# Antibody Fv variants against a bacterial thiamine-binding domain protein

The target was a bacterial protein containing a thiamine-binding protein domain. Its modelled binding site spanned two helices and the neighbouring strands and loops, a surface rich in acidic side chains.

Target sequence: MVLLEFSMFPLGKGESVSPYVARCLKIIDDSGLDYRLHAMGTVIEGEIAQVLAVLQQCLEELATDCDRIACSAKLDYRKGASGSLSGKVARVEQQLGRSLKKGV

Starting Fv: VH: QVQLVQSGAEVKKPGASVKVSCKASGYEFFFTFLHWVRQAPGQGLEWMGYIMPRFGLTKYAQNFQDRVTMTRDTSISTAYMELSRLRSDDTAVYYCARLAIGYRRMTEPYWGQGTTVTVSS VL: DIVMSQSPSSLSASVGDRVTITCKSSQSLQSFFSDRDRLAWYQQKPGKSPKLLIYWASTRASGVPDRFSGSGSGTDFTLTISSLQPEDFATYYCQQLSSTATFGQGTKLEIK

Backbone model:
């Protein structure tokens, strides 16, 4: 299972990217994968192949009518477990033997 | 309205193959994972695998890995499940189903009507 | 594949009884996002397709009576029926939905 965090939007399309973000969110929602929105992008949980397929669909969707597309993506892979974001932070803190400052 | 309409009942002999169709309407077939689940008489639900129609991305349950093939025709919004080398214990009702746990889809699972496959000599 | 182990395999109870059904997964079902777990409970009556009761381990689906409740997290989950009704005679399944959609073996609930 992996966690994919990404942001994707066109460049050179003027003042509003909201319609393009909405097209990607429809694809993400239609996939049935668990996801969350935040101010800097979208976070999706699934298998490697599933999350990469959703990412590819989003890029191909925007490529139909956008000449230039920016995307930042980060993957967190964990073998054999879905885990939690809270559990991930707690596990790192246990390895370091101290509490970390929690933030973006 | 979401509909998953499956092909009709089939009677097969041991060693044959069966191909069940599932025609989807009322949702984005192209982007949505579709699952196949079977249930033998008096037995539990057995997950067989899924297909993601856009890329034909499949995953099969270990017990079916060498006998099942899942395909689709996106032009007619139809998925297919083919099971080869049939045995008498493959007698079951076969379902296609939309089984999602995404943010908004957990309240809208939908099952096809089921296809009875009987394997007998 | 994630293995789902359900118990008991069958259960006899009277109308008004409190019943519990347990489900164990071979791997943690906890989502990365929150205290949500990728576990659902279904009810199936003879000749019918399965009906969703509970999702995310503890959230009742729309139209499901309050007597149905789900609990547990990680690998251990429980479905509880607080006051059994005649219409609750059915088979119950737990299901995980991570990358696959595997089911428990089922629990047949028979009313005495």
């Amino acid at each position: 299972m992996v966690l994919l965090e990404f942001s994707m939007f066109p460049l050179g399309k003027g003042e509003s990217v909201s319609p393009y973000v909405a097209r990607c969110l429809k694809i993400i929602d239609d996939s049935g994968l668990d996801y969350r929105l935040h101010a800097m992008g979208t976070v999706i949980e699934g298998e490697i192949a599933q999350v990469l397929a959703v990412l590819q669909q989003c890029l191909e969707e925007l490529a139909t009518d956008c000449d230039r597309i920016a995307c930042s993506a980060k993957l967190d892979y964990r073998k054999g477990a879905s885990g939690s974001l809270s559990g991930k932070v707690a596990r790192v803190e246990q390895q370091l033997g101290r509490s970390l400052k929690k933030g973006v | 309205q979401v509909q998953l309409v499956q092909s009709g009942a089939e009677v097969k002999k041991p060693g044959a193959s069966v191909k069940v169709s599932c025609k989807a309407s009322g949702y984005e077939f192209f982007f949505t994972f579709l699952h196949w689940v079977r249930q033998a008489p008096g037995q539990g639900l057995e997950w067989m695998g899924y297909i993601m129609p856009r890329f034909g991305l499949t995953k099969y349950a270990q017990n079916f890995q060498d006998r099942v093939t899942m395909t689709r025709d996106t032009s007619i919004s139809t998925a297919y499940m083919e099971l080869s080398r049939l045995r008498s214990d493959d007698t079951a009702v076969y379902y296609c189903a939309r089984l999602a746990i995404g943010y908004r889809r957990m309240t809208e699972p939908y099952w096809g009507q089921g296809t009875t496959v009987t394997v007998s000599s | 594949d994630i293995v789902m182990s359900q118990s008991p395999s069958s259960l006899s109870a009277s109308v008004g009884d409190r019943v519990t059904i347990t489900c164990k997964s071979s791997q943690s079902l906890q989502s990365f996002f929150s205290d949500r777990d990728r576990l659902a409970w279904y009810q199936q009556k003879p000749g019918k397709s399965p009906k969703l009761l509970i999702y995310w381990a503890s959230t009742r689906a729309s139209g499901v009576p309050d007597r149905f409740s789900g609990s547990g997290s990680g690998t251990d989950f429980t479905l509880t029926i607080s006051s059994l009704q005649p219409e609750d005679f059915a088979t119950y399944y737990c299901q995980q939905l991570s990358s696959t959609a595997t089911f428990g073996q089922g629990t047949k609930l028979e009313i005495k």

All structures and outcomes were computed rather than measured, with each change judged from the predicted interface. Numbering runs sequentially along each chain, not by an antibody scheme. Each variant was made from the best design so far, called the template.

## CDR-L1 and nearby heavy-chain loops

Heavy-chain F33L with light-chain S31Y+F33E was predicted to diminish binding greatly. In the template, heavy-chain F33 rested against target S31 and Q50, light-chain S31 hydrogen-bonded to target D34 and E45, and light-chain F33 covered a patch including target L3, V43 and E45. A glutamate there may have been repelled, but the variant could not be placed reliably and no replacement could be singled out.

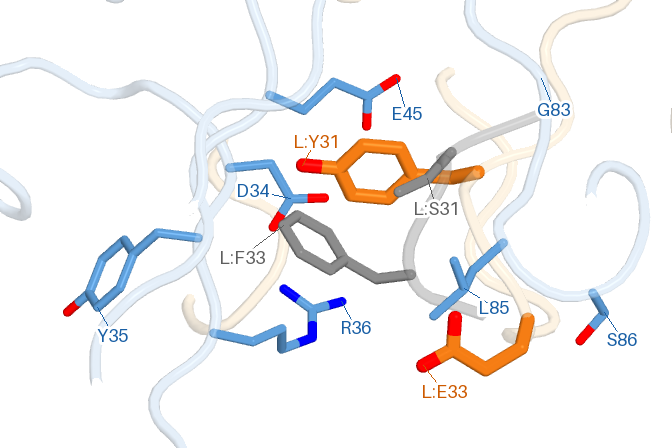
Light-chain S31Y+F33E laid onto the template's pose near target D34, R36 and E45, with old side chains gray, new ones orange and target residues blue. In every panel, a dashed line is a polar contact in that particular model; the description keeps to bonds found in a majority of the models.

With light-chain S28T+R36S+R38T, predicted binding was weaker. Light-chain S28 had no stable contact, R36 lay near the target's own R36, and R38 formed a salt bridge with target E45. Losing that bridge was a plausible cost, although the new pose was uncertain.

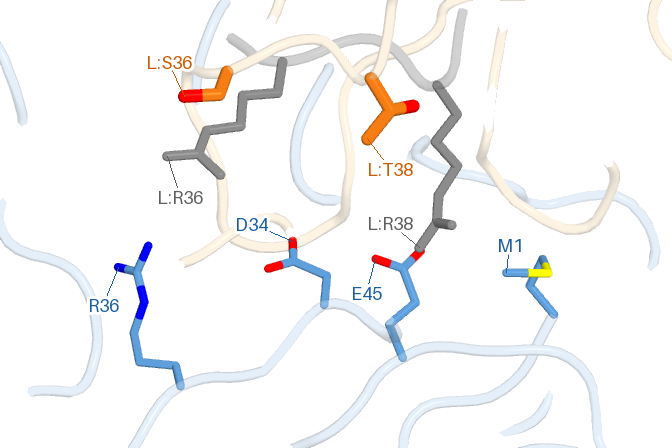
Light-chain R36S+R38T beside target D34, R36 and E45.

Light-chain F32S alone was expected to hurt. The phenylalanine had lain against target L3, E45 and S84, with backbone hydrogen bonds to E45 and L85. No dependable pose emerged for serine, which was probably too small and polar to replace the ring's packing.

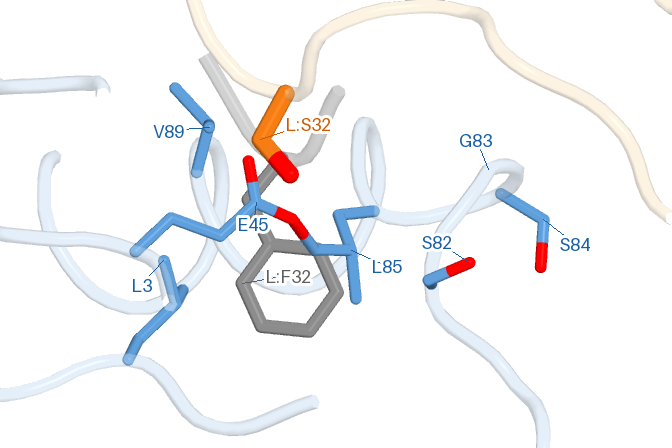
Light-chain F32S near target L3, E45, S84 and L85.

Light-chain S28R+L29W+F32V also weakened predicted binding and left the pose unresolved. Of the original residues, only F32 had touched the target consistently. The result fitted a need for a large side chain there, though the bulky newcomers at 28 and 29 could also have disturbed the loop.

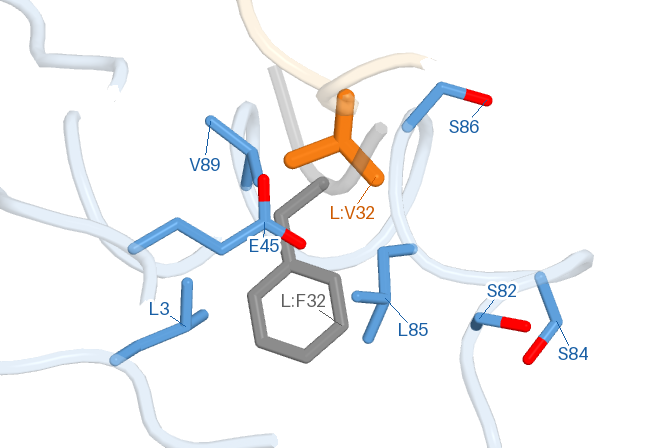
Light-chain F32V near target L3, E45, S84 and L85.

Heavy-chain E28T+I101S with light-chain F33L left predicted binding about the same. Heavy-chain T28 gave up a salt bridge to target K26 but also avoided the like charge of target D30. Heavy-chain S101 touched target G32 without the former backbone hydrogen bond. Light-chain L33 kept most of the ring's contacts, including target L3 and V43, suggesting that another hydrophobic residue could serve. The starting design remained the template.

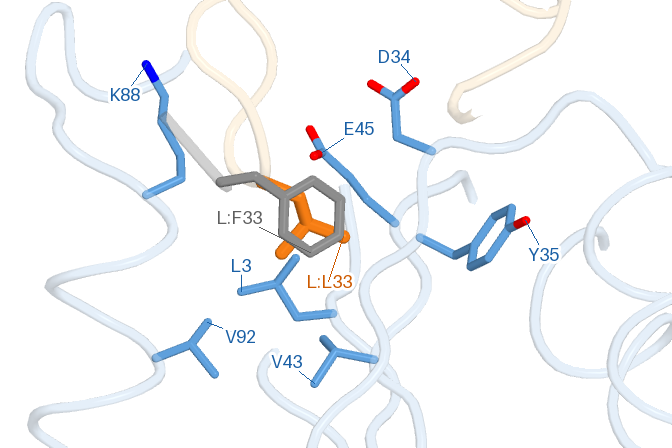
Light-chain F33L against target L3, D34, Y35, V43 and E45.

## CDR-H3 and CDR-L1 near target D29 to R36

Heavy-chain R104K was predicted to boost binding and was carried forward. The arginine had only grazed target D29, and the lysine made no lasting contact, so local interactions did not explain the gain. Elsewhere, light-chain D35 gained a salt bridge to target R36, while light-chain S31 and F33 lost some contacts.

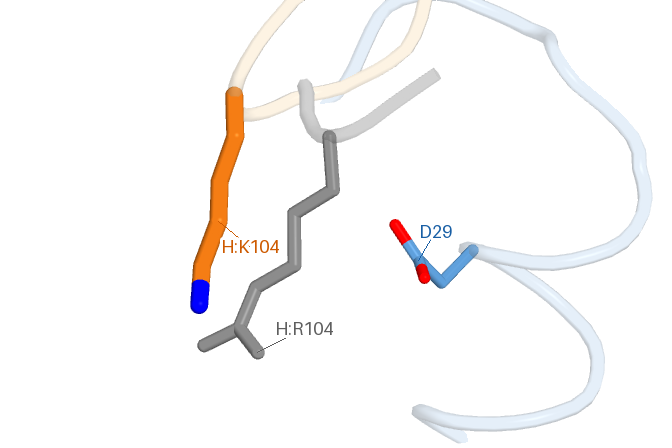
Heavy-chain R104K beside target D29.

On this new template, light-chain R36K was expected to hurt. The arginine had formed a salt bridge with target D34 despite the nearby target R36, whereas lysine found no steady partner. Its shorter reach may have mattered in this pose.

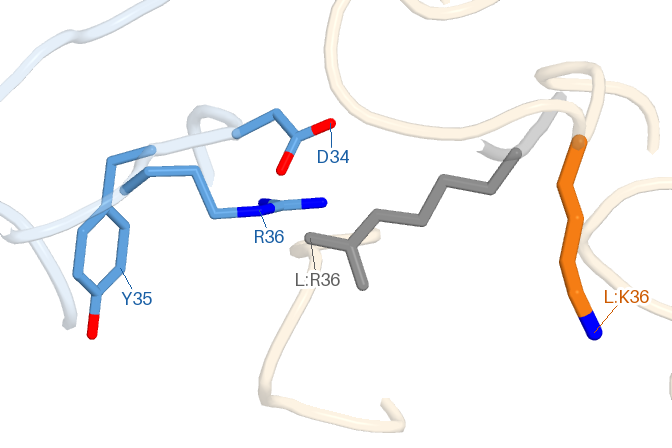
Light-chain R36K near target D34, Y35 and R36.

## CDR-L3 and CDR-H1 around target M1, E47 and Q50

Predicted binding was weaker with light-chain S99N. Serine had hydrogen-bonded to target E47; asparagine stayed in contact but lacked that bond. The small hydroxyl apparently suited the carboxylate's position better than the longer amide.

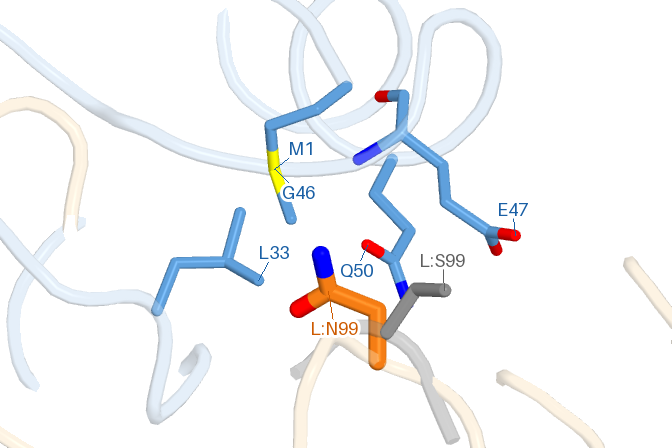
Light-chain S99N near target M1, E47 and Q50.

Light-chain S98I was likewise predicted to diminish binding. Both residues touched target M1, but the variant lost contacts elsewhere, including the backbone hydrogen bond between heavy-chain I101 and target G32. The branched side chain may have nudged the Fv out of register.

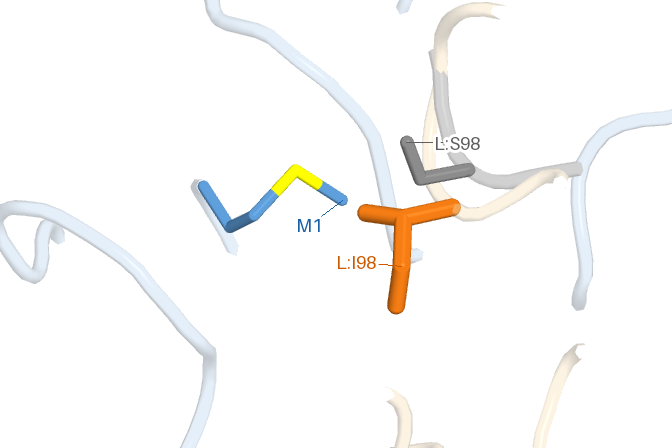
Light-chain S98I beside target M1.

Heavy-chain F33H was expected to hurt severely. Phenylalanine had nestled against target S31, L33 and Q50, and the histidine variant had no trustworthy pose. This single replacement suggested that a smaller, more polar ring was a poor substitute, and it agreed with the earlier variant carrying leucine here.

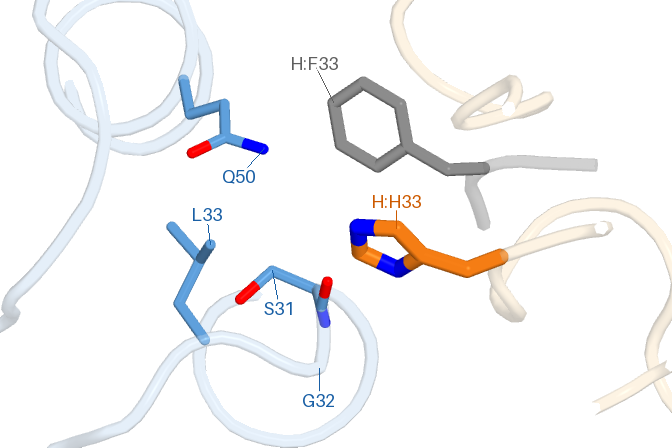
Heavy-chain F33H among target S31, G32, L33 and Q50.

## The light chain and CDR-H3 along the acidic surface

Light-chain F33R+R38T+S99R made predicted binding far weaker. It removed the ring lying on target L3 and V43, the salt bridge to target E45 and the hydroxyl bonded to target E47. Without a reliable pose the damage could not be apportioned, but placing arginines near an acidic surface did not compensate.

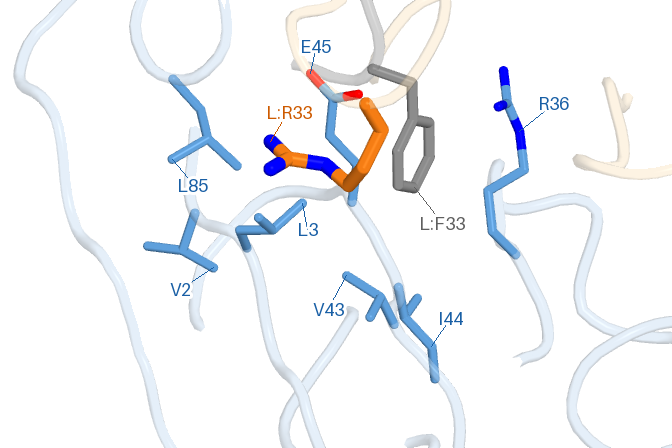
Light-chain F33R laid onto the template's pose near target L3, R36, V43 and E45.

Heavy-chain K104R+M106S with light-chain R38Y was expected to help, and became the template. Light-chain Y38 exchanged the salt bridge with target E45 for hydrogen bonds to both D34 and E45. Heavy-chain positions 104 and 106, previously without stable contacts, now engaged: the restored R104 formed a salt bridge with target D29 and hydrogen bonds to the backbone of target D29 and L33, while S106 also bonded to D29. The pose shifted, bringing heavy-chain A100 and T107 onto target G32 and taking heavy-chain Y103 off target Y35 and R36. The wider polar network plausibly explained the gain, but no replacement could be credited alone.

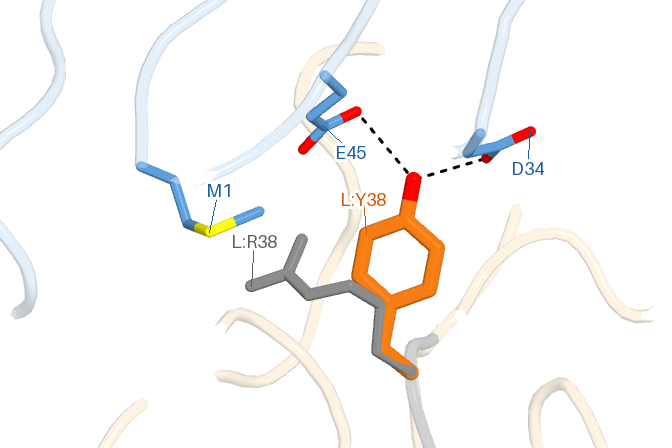
Light-chain R38Y near target M1, D34 and E45, with the earlier binder laid onto the variant's pose.

Heavy-chain I101L made little difference to predicted binding and was not kept. Leucine lost the contact with target D34 but preserved packing against target L33 and the backbone hydrogen bond to G32. As with the earlier serine, side-chain identity seemed to matter little here.

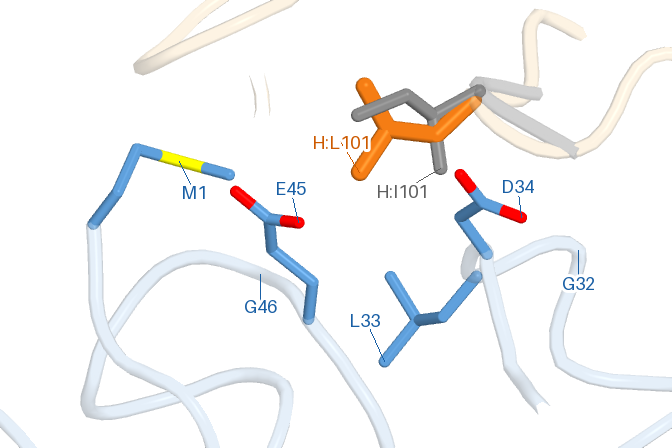
Heavy-chain I101L beside target G32, L33 and D34.

## CDR-H1 and CDR-H2 on the helix bearing target Q57

Predicted binding was stronger with heavy-chain F30D+F55L and light-chain R36K, which were all carried forward. Heavy-chain F30 had only brushed target Q57, and the aspartate made no stable contact. Heavy-chain L55 still lay against target A53, Q56 and Q57 but no longer reached E60. Nearby, heavy-chain F31 gained a backbone hydrogen bond with target S31, while heavy-chain R54 lost its salt bridge to target E60. Light-chain K36 kept the bridge to target D34 without arginine's close approach to target R36. Lysine had missed that bridge on the earlier template, so its effect probably depended on the pose, though its share of this gain was not isolated.

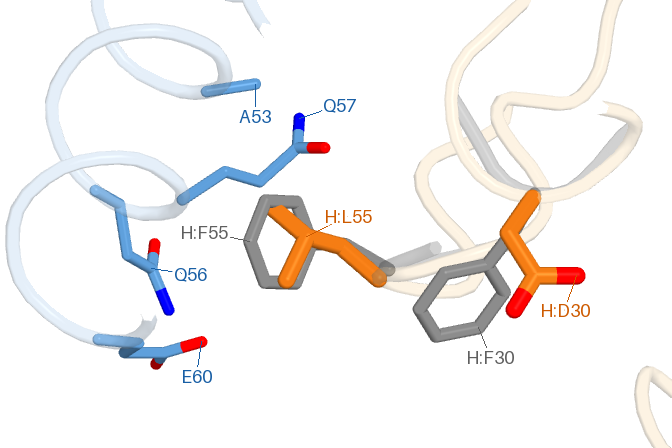
Heavy-chain F30D+F55L near target A53, Q56, Q57 and E60.

Heavy-chain L55Y was predicted to diminish binding. Tyrosine retained leucine's contacts and added hydrogen bonds to target E60 and the Q57 backbone, and the heavy-chain R54 salt bridge returned. However, the backbone bond between heavy-chain F31 and target S31 disappeared. Since that bond was also absent with phenylalanine at 55, the smaller leucine may have let CDR-H1 settle more favorably.

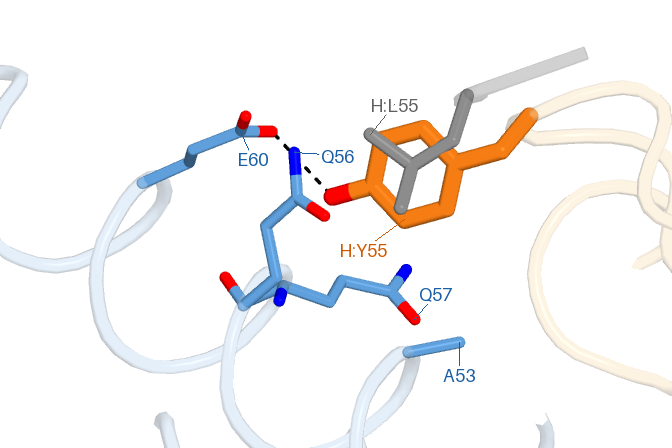
Heavy-chain L55Y against target A53, Q56, Q57 and E60.

## The whole interface

The best design carried heavy-chain F30D+F55L+M106S and light-chain R36K+R38Y, with heavy-chain position 104 back at arginine. Its predicted binding was far stronger than that of the start, and its interface was modelled with moderate confidence.

Final Fv: VH: QVQLVQSGAEVKKPGASVKVSCKASGYEFDFTFLHWVRQAPGQGLEWMGYIMPRLGLTKYAQNFQDRVTMTRDTSISTAYMELSRLRSDDTAVYYCARLAIGYRRSTEPYWGQGTTVTVSS VL: DIVMSQSPSSLSASVGDRVTITCKSSQSLQSFFSDKDYLAWYQQKPGKSPKLLIYWASTRASGVPDRFSGSGSGTDFTLTISSLQPEDFATYYCQQLSSTATFGQGTKLEIK

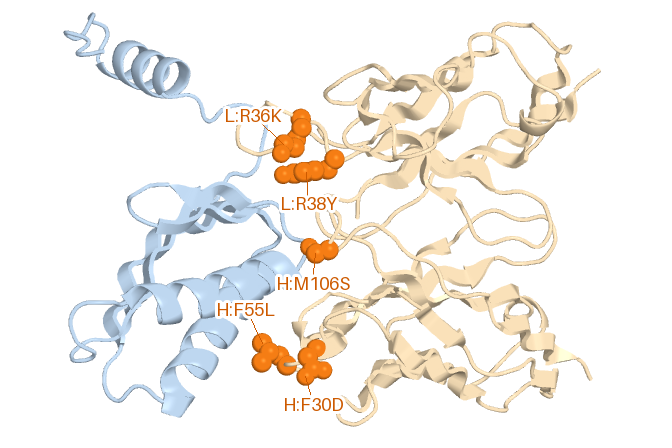
The final complex, with the target pale blue, the binder pale orange and side chains that differ from the start as orange spheres.

The predictions favored phenylalanine at heavy-chain 33, against target S31 and Q50, and at light-chain 32, against target L3 and E45. Light-chain 33 appeared to need a hydrophobic side chain over target L3 and V43, and heavy-chain 55 did better with leucine than tyrosine.

Around this packing, the favored design met the target's acids with hydrogen-bond donors and well-placed positive charges: heavy-chain R104 and S106 at target D29, light-chain Y38 at target D34 and E45, and light-chain K36 at target D34. These were supported only in combination, and the preference between lysine and arginine appeared to vary with the template.

The predictions argued for keeping small serines at light-chain 98 and 99, and against shrinking heavy-chain F33 or light-chain F32. Less directly, they disfavored either charge at light-chain 33. Added hydrogen bonds at target E60 did not bring stronger predicted binding when a backbone bond elsewhere was lost.